Side-chain substitutions in a minibinder against an AraC family regulator

The starting design is a 67-residue minibinder that lays two helices across a largely helical surface of its target, an AraC family transcriptional regulator from Pseudomonadota. All structures and effects described here come from calculation, and none has been measured experimentally.

Target sequence: MKTLKMLIVRSRDILKKDVLIKDILFYLNNNYREKITLEQLSKKFRASVSYICHEFTKEYRISPINYVIQRRMTEAKWSLTNTELSQAEISWRVGYENVDHFAKLFLRHVGCSPSDYRRQFKNCFAEQEILSEFPQPVSLAG

Starting design: LEGLSKEERDELKKAMIRELLKIDDELSKEFKKLWKQGAGDPDIKRKLVAILKAQHEIFGIISELIN

Predicted complex (target, then binder):
């Protein structure tokens, strides 16, 4: 356990892990709208798919691909609520070329269809509901 | 602590991101449960709106932490 060789190997593993993991998360967070495959990550970060998936999941308790899906679904939910963009436009903007595939993933990960989601939340951020949680300025009431 | 090294700040950030992702997963499960109970009920709808807002904020915070 105290050999110099073991210390060097363990130190290299620690340093490689720290740099790789934060670099992967940074890349995913800034590029989730683009096509992302494990093969692309493997080439970019010069590490095997197995190593990338294992180390990322160990750190964040979610696979790199599932992180991308969750990030995309959060943006899709926001767009369904706050914009007039069509389902096809939202799908394309969050990184899915196939709107039917997007709709299936949305149903699986969110629990309802994009159409049902929009219908339910279309007026949830209406000024009246949001304003009722923030009292009127005192000067107006005065 | 403002005395934290860069390595200590990075580990703290990773721990915070891990906790935020756990909360996001729990919120997703709660959303599905509440949706089944009746998304049209006003009290349930308010909870669903709060979940949407919280999940959006979670990813905003994650973005700030990694930049």
């Amino acid at each position: 356990m105290k050999t110099l060789k073991m210390l060097i190997v363990r130190s290299r593993d620690i340093l490689k892990k720290d740099v790789l993991i934060k670099d992967i998360l940074f890349y995913l967070n800034n590029n989730y709208r683009e096509k992302i495959t494990l093969e692309q990550l493997s080439k970019k970060f010069r590490a095997s798919v197995s190593y990338i998936c294992h180390e990322f999941t160990k750190e964040y308790r979610i696979s790199p691909i599932n992180y991308v899906i969750q990030r995309r679904m959060t943006e899709a939910k926001w767009s369904l609520t706050n914009t007039e963009l069509s389902q096809a436009e939202i799908s394309w903007r969050v990184g899915y070329e196939n709107v039917d595939h997007f709709a299936k993933l949305f149903l699986r990960h969110v629990g309802c269809s994009p159409s049902d989601y929009r219908r339910q939340f279309k007026n949830c951020f209406a000024e009246q509901e949001i304003l009722s949680e923030f009292p009127q300025p005192v000067s107006l009431a005065g | 602590l403002e005395g934290l090294s860069k390595e200590e700040r990075d580990e703290l950030k990773k721990a915070m991101i891990r906790e935020l992702l756990k909360i996001d997963d729990e919120l997703s499960k709660e959303f599905k449960k509440l949706w089944k109970q009746g998304a049209g009920d006003p009290d349930i709808k308010r909870k669903l709106v709060a979940i949407l807002k919280a999940q959006h904020e979670i990813f905003g915070i994650i973005s700030e932490l990694i930049n």

The binder's first helix runs from a charged region around target Asp18 and Glu59 to a patch formed by Val110, Tyr117 and Phe121. Its second helix returns past target Trp78, Thr74 and Tyr67 and ends beside Phe26 and Asn29. Every substitution below is made in the binder, on the best design so far.

Design 1. The substitutions p.Gln55His and p.Phe59Tyr alter the second helix, where Gln55 hydrogen-bonds to target Lys77 and Phe59 rests against Tyr67, Gln70, Arg71 and Thr74. Predicted binding is essentially unchanged, and the starting design is retained. His55 only grazes the target, while Tyr59 keeps most of the ring's packing, which suggests that the bond to Lys77 is dispensable.

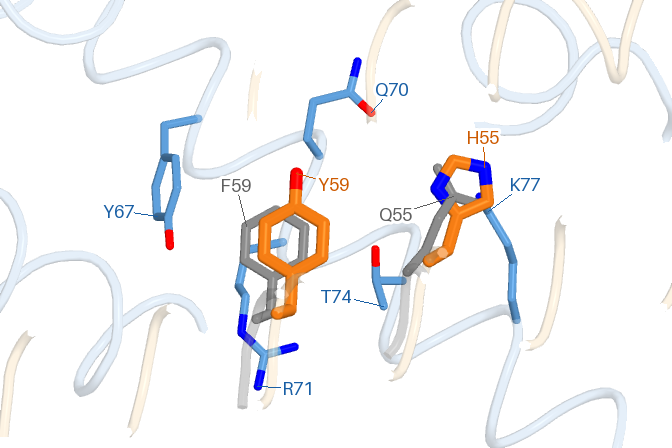
Binder p.Phe59Tyr and p.Gln55His beside Tyr67, Thr74 and Lys77, with old side chains in gray, new ones in orange and target residues in blue. Dashes in these pictures mark polar contacts in a single prediction; a bond that most other predictions lack is treated as absent in the text.

Design 2. In the first helix, p.Lys14Asn replaces a salt-bridge partner of target Asp18, and p.Lys32Trp replaces a lysine that lies along target His109 to Gly111 and bonds to the Arg108 backbone. The pair is strongly disfavored by the calculation. Asn14 finds hydrogen bonds to target Glu59 and Tyr60, but Trp32 touches only Gly111. A rigid indole probably cannot follow this surface as a flexible lysine does, although the lost salt bridge may also matter.

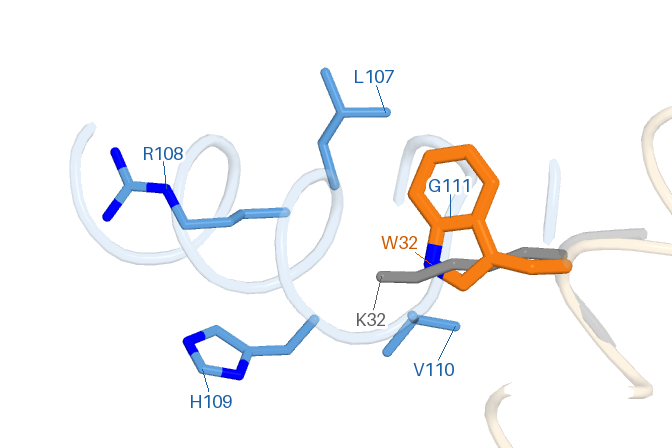
Binder p.Lys32Trp beside target Arg108, His109, Val110 and Gly111.

Design 3. This design combines p.Arg18Trp with p.Gln55Arg. Arg18 engages both the carboxylate and the backbone of target Glu59, and Gln55 bonds to target Lys77. The combination is predicted to weaken binding greatly. Trp18 keeps only a contact with target Arg61, and Arg55 brings a positive charge close to Lys77. Either change could be responsible.

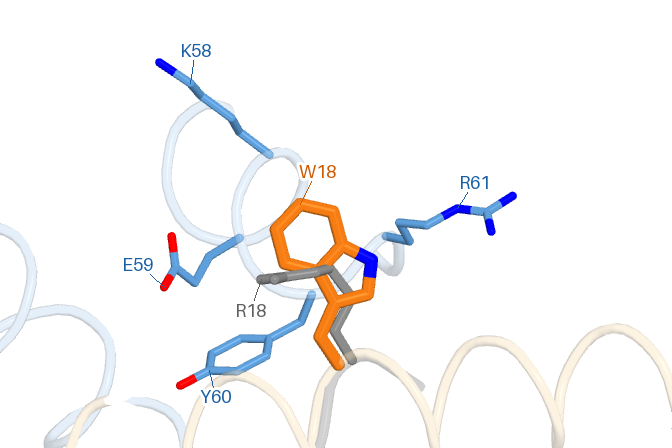
Binder p.Arg18Trp near target Glu59, Tyr60 and Arg61.

Design 4. Here p.Phe31Tyr adds a hydroxyl to the ring seated among target Val110, Tyr117 and Phe121, while p.Ser63Ala removes the hydroxyl that bonds to target Asn29. The calculation disfavors this design by a wide margin. Tyr31 loses contact with Phe121, and Ala63 scarcely reaches Asn29. A polar group may fit poorly in the hydrophobic patch, but its cost cannot be separated from that of the missing hydrogen bond.

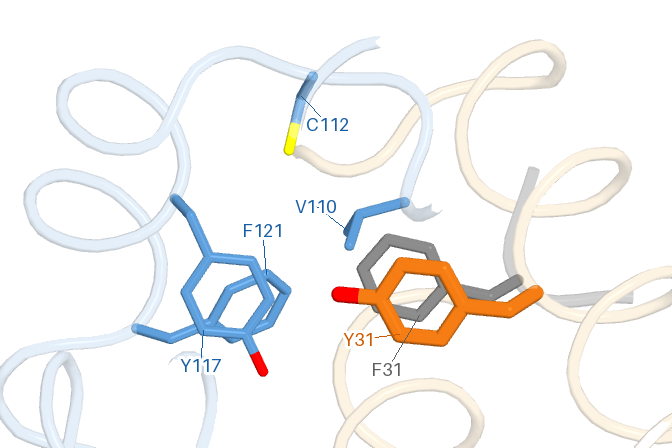
Binder p.Phe31Tyr among target Val110, Cys112, Tyr117 and Phe121.

Design 5. The substitution p.Asp24Asn neutralizes a residue that just brushes target Gln70, and p.Leu52Phe enlarges one that contacts target Lys77, Thr81 and Phe125. Together they are predicted to strengthen binding, and this becomes the best design so far. Asn24 remains marginal, whereas Phe52 lies against Lys77 and Trp78. Aromatic packing is a plausible source of the gain, though removing an acidic group from the interface could also help.

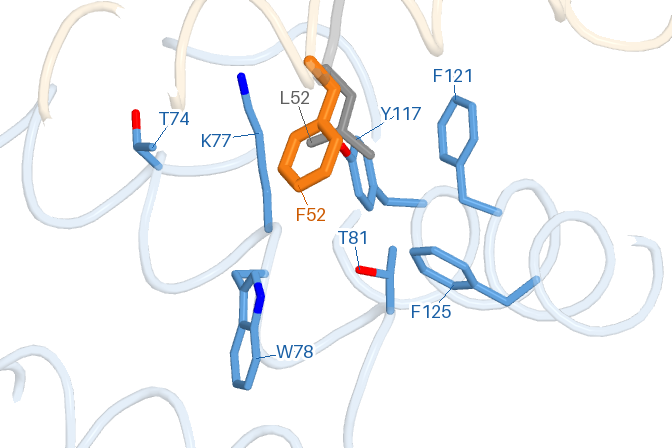
Binder p.Leu52Phe near target Lys77, Trp78, Thr81 and Phe125.

Design 6. The substitution p.Phe31Tyr, at the Val110 patch, is now paired with p.Ala39Val in the connecting loop, where alanine touches target Gln120 and bonds to it through the backbone. The pair is predicted to weaken binding substantially. Val39 keeps the contact without the bond, and Tyr31 again loses target Phe121. Since designs 4 and 6 share the tyrosine, it is the likelier cause, although it is never tested alone.

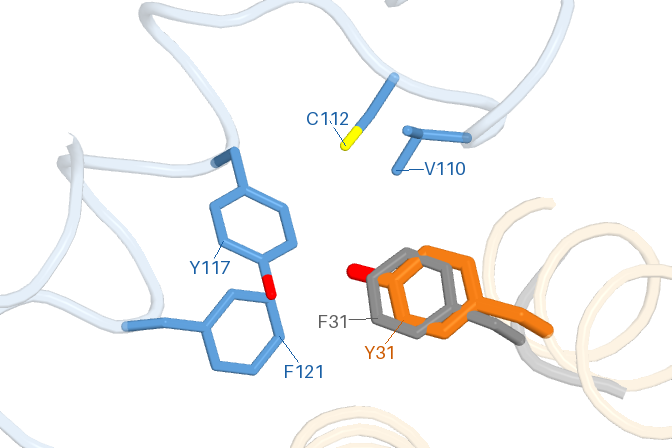
Binder p.Phe31Tyr with target Val110, Tyr117 and Phe121.

Design 7. Two side chains in the second helix are shortened, by p.Leu48Val and p.Ile62Ser. Leu48 sits against target Phe121, and Ile62 lightly touches target Tyr67. This design is disfavored by the calculation. Val48 still reaches Phe121, but the neighboring binder Val49 no longer does, and Ser62 makes no consistent contact. Reduced hydrophobic coverage may be the cause, as may the lower helix propensity of both new residues.

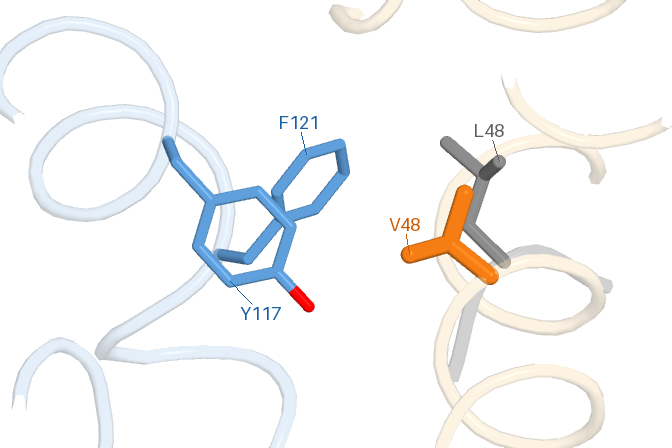
Binder p.Leu48Val beside target Tyr117 and Phe121.

Design 8. The substitutions p.Lys14Arg and p.Arg18Glu rearrange the charges on the first helix. In this model Lys14 rests on target Glu59, while Arg18 forms a salt bridge with it and lies near the like charge of target Arg61. The calculation is indifferent to the change, which is not adopted. Arg14 takes over the bonds to Glu59, and Glu18 pairs with Arg61, so this region appears to accept more than one complementary arrangement.

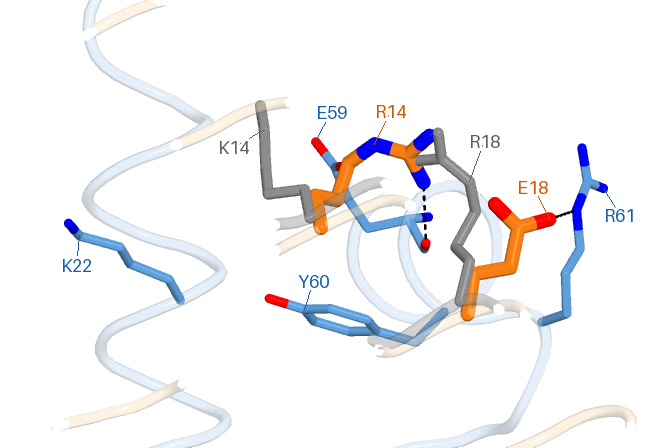
Binder p.Arg18Glu and p.Lys14Arg near target Glu59, Tyr60 and Arg61.

Design 9. With p.Trp35Tyr, a smaller ring replaces the indole covering target Cys112, Asp116, Gln120 and Phe121, while p.Leu48Ile reshapes another contact with Phe121. Binding is predicted to stay about the same, and design 5 remains the reference. Tyr35 retains Cys112 and Phe121, and Ile48 retains Phe121. Preserving these hydrophobic contacts seems to be sufficient.

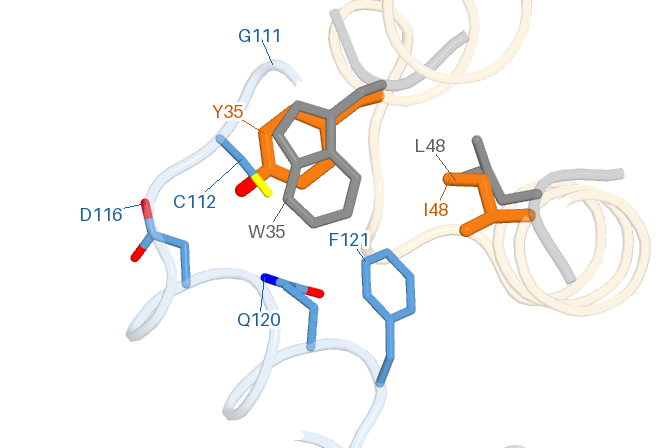
Binder p.Trp35Tyr and p.Leu48Ile around target Cys112, Gln120 and Phe121.

Design 10. The substitution p.Ser28Asn lengthens a residue at the edge of target Gln70, and p.Phe59Trp enlarges the ring lying on target Tyr67, Gln70, Arg71 and Thr74. The result is favored by the calculation, and both substitutions are carried forward. Trp59 preserves the packing and adds a hydrogen bond to Thr74, while binder Asn28 and Asn24 now both bond to Gln70. The indole plausibly suits this partly polar site because it offers a broad face together with an NH donor.

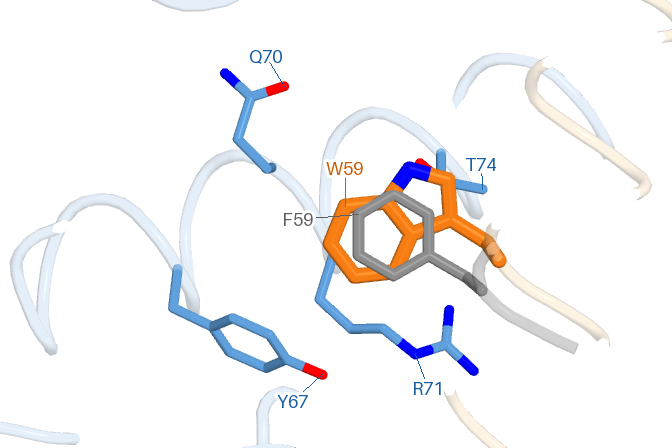
Binder p.Phe59Trp against target Tyr67, Gln70, Arg71 and Thr74.

Design 11. On its own, p.Phe31Met exchanges the ring contacting target Val110, Cys112, Tyr117 and Phe121 for a flexible chain. It is predicted to weaken binding. Met31 holds only Val110, and the adjacent binder Lys32 also loses some packing. Taken with the tyrosine designs, this suggests that the patch prefers a side chain that is both aromatic and nonpolar.

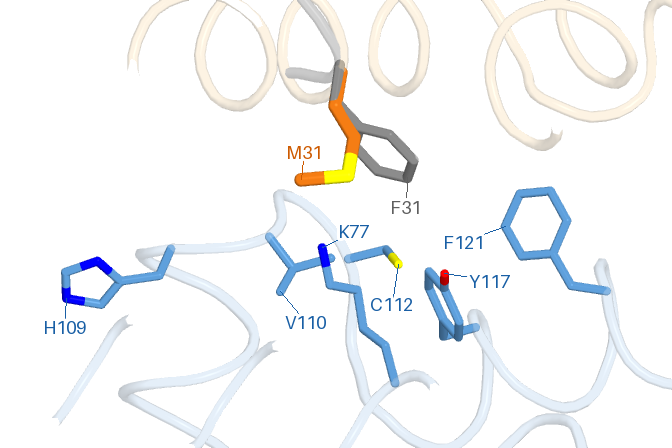
Binder p.Phe31Met among target Val110, Cys112, Tyr117 and Phe121.

Design 12. The substitution p.Gln55Arg is made singly, replacing the glutamine that bonds to target Lys77. The calculation strongly disfavors it. Arg55 sits near the positive charge of Lys77, and binder Asn24 and Asn28 lose their bonds to target Gln70. Because histidine is tolerated in design 1 without the Lys77 bond, repulsion or the length of arginine is the more likely explanation. This substitution could also account for much of the loss in design 3.

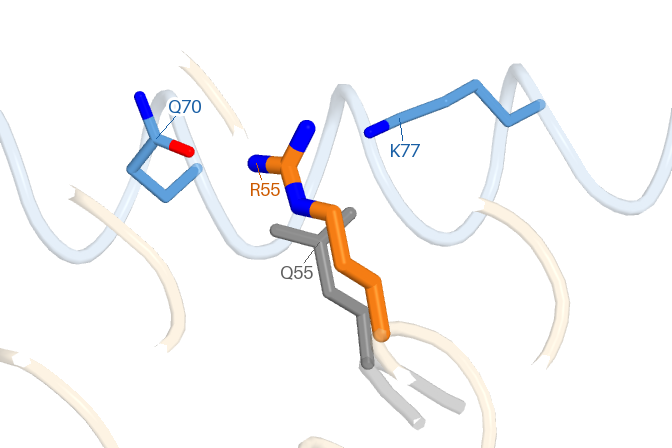
Binder p.Gln55Arg beside target Gln70 and Lys77.

Design 13. The substitution p.Lys45Glu reverses the charge of a residue touching target Gln120, and p.Asn67Gln extends the terminal residue, which bonds to target Asn30. Predicted binding is little altered, and neither is kept. Glu45 only skims Gln120, and Gln67 gives up the bond for a faint contact with target Phe26. These peripheral interactions appear to contribute little.

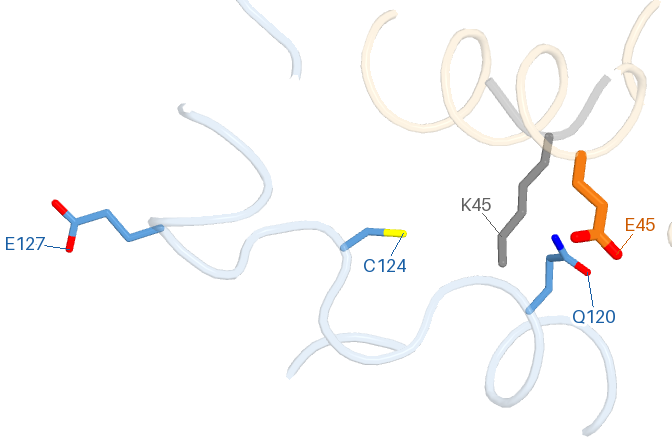
Binder p.Lys45Glu near target Gln120, Cys124 and Glu127.

Design 14. Here p.Lys14Phe removes the salt bridge to target Asp18, and p.Trp35Ser removes the ring that covers target Cys112, Asp116 and Gln120. This pair is predicted to weaken binding. Phe14 settles against target Lys22, Glu59 and Tyr60, but Ser35 hardly touches the target. Given that tyrosine is tolerated at position 35, the loss of a ring there is a reasonable explanation, though the change at position 14 may share the cost.

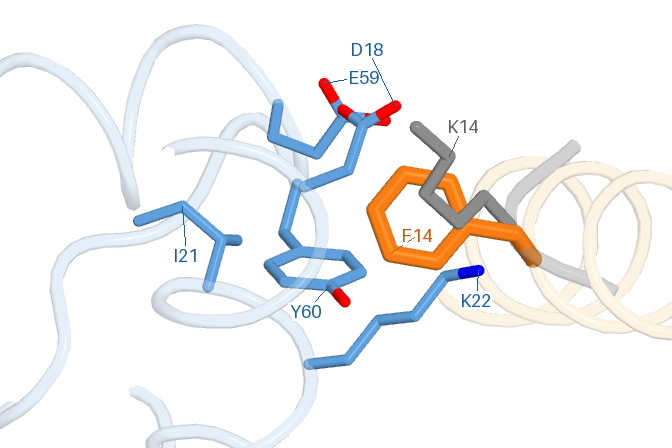
Binder p.Lys14Phe near target Asp18, Lys22, Glu59 and Tyr60.

Design 15. The single substitution p.His56Leu replaces a histidine that lies against target Trp78. It is favored by the calculation and gives a new best design so far. Leu56 contacts the same tryptophan, so the contacts alone do not explain the gain. Leucine is probably easier to bury against an indole than a polar imidazole is, and it may also stabilize the helix.

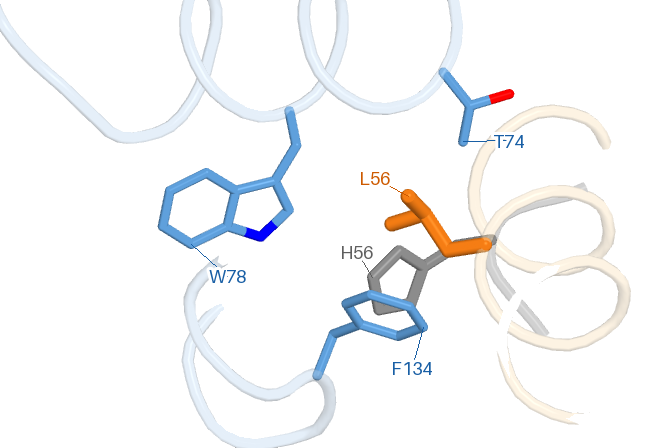
Binder p.His56Leu beside target Thr74, Trp78 and Phe134.

Design 16. The reversion p.Asn28Ser shortens a side chain bonded to target Gln70, and p.Ile66Val trims one resting on target Leu25, Phe26 and Asn29. The calculation finds no appreciable difference, and the pair is not adopted. Val66 keeps the same partners, while binder residues 24 and 28 both lose their bonds to Gln70. Those bonds therefore seem inessential, which points to Trp59 as the likelier source of the gain in design 10.

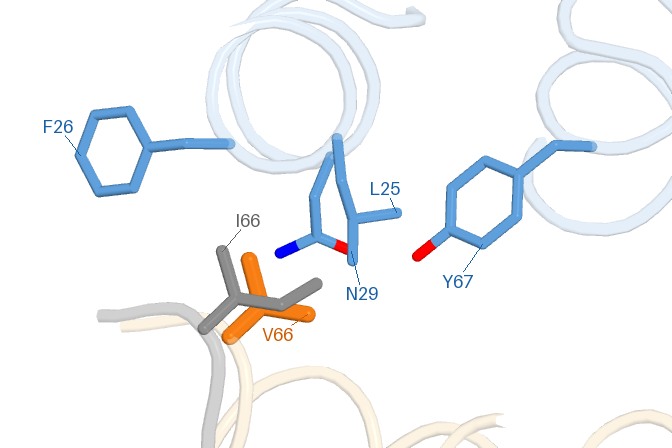
Binder p.Ile66Val against target Leu25, Phe26 and Asn29.

The best design overall is design 15, which carries p.Asp24Asn, p.Ser28Asn, p.Leu52Phe, p.His56Leu and p.Phe59Trp. It is predicted to bind far more strongly than the starting design, and its interface is modelled with confidence.

Final design: LEGLSKEERDELKKAMIRELLKINDELNKEFKKLWKQGAGDPDIKRKLVAIFKAQLEIWGIISELIN

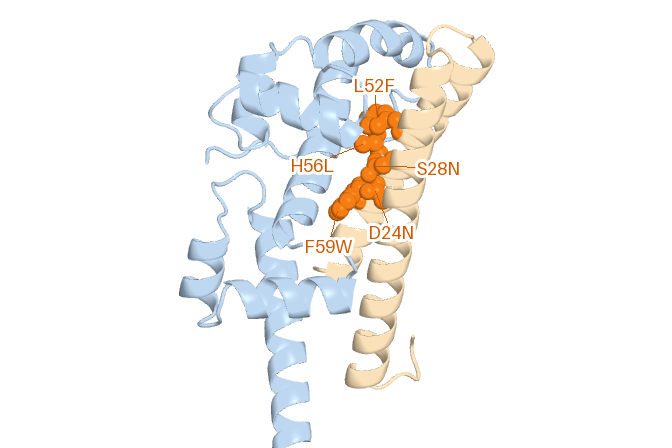
The final complex, with the target in pale blue, the binder in pale orange and side chains that differ from the start as orange spheres.

For this target, the predictions favor an interface carried by large, mostly hydrophobic side chains. On the binder's first helix, these are phenylalanine at position 31, against target Val110, Tyr117 and Phe121, and tryptophan or tyrosine at 35, over Cys112. On the second, they are phenylalanine at 52 and leucine at 56, both against target Trp78, and tryptophan at 59, beside Tyr67 and Thr74. Leucine or isoleucine serves at 48, and isoleucine or valine at 66. Among polar positions, the calculation favors keeping lysine at 32 and a basic residue at 14 or 18 to meet target Glu59, while positions 28, 45 and 67 appear permissive.

The clearest changes to avoid are arginine at 55, next to target Lys77, and methionine at 31, each disfavored on its own. Tyrosine at 31, tryptophan at 18 or 32, serine at 35, and shortening at 48 and 62 also accompany weaker predicted binding, although each is seen only alongside another substitution.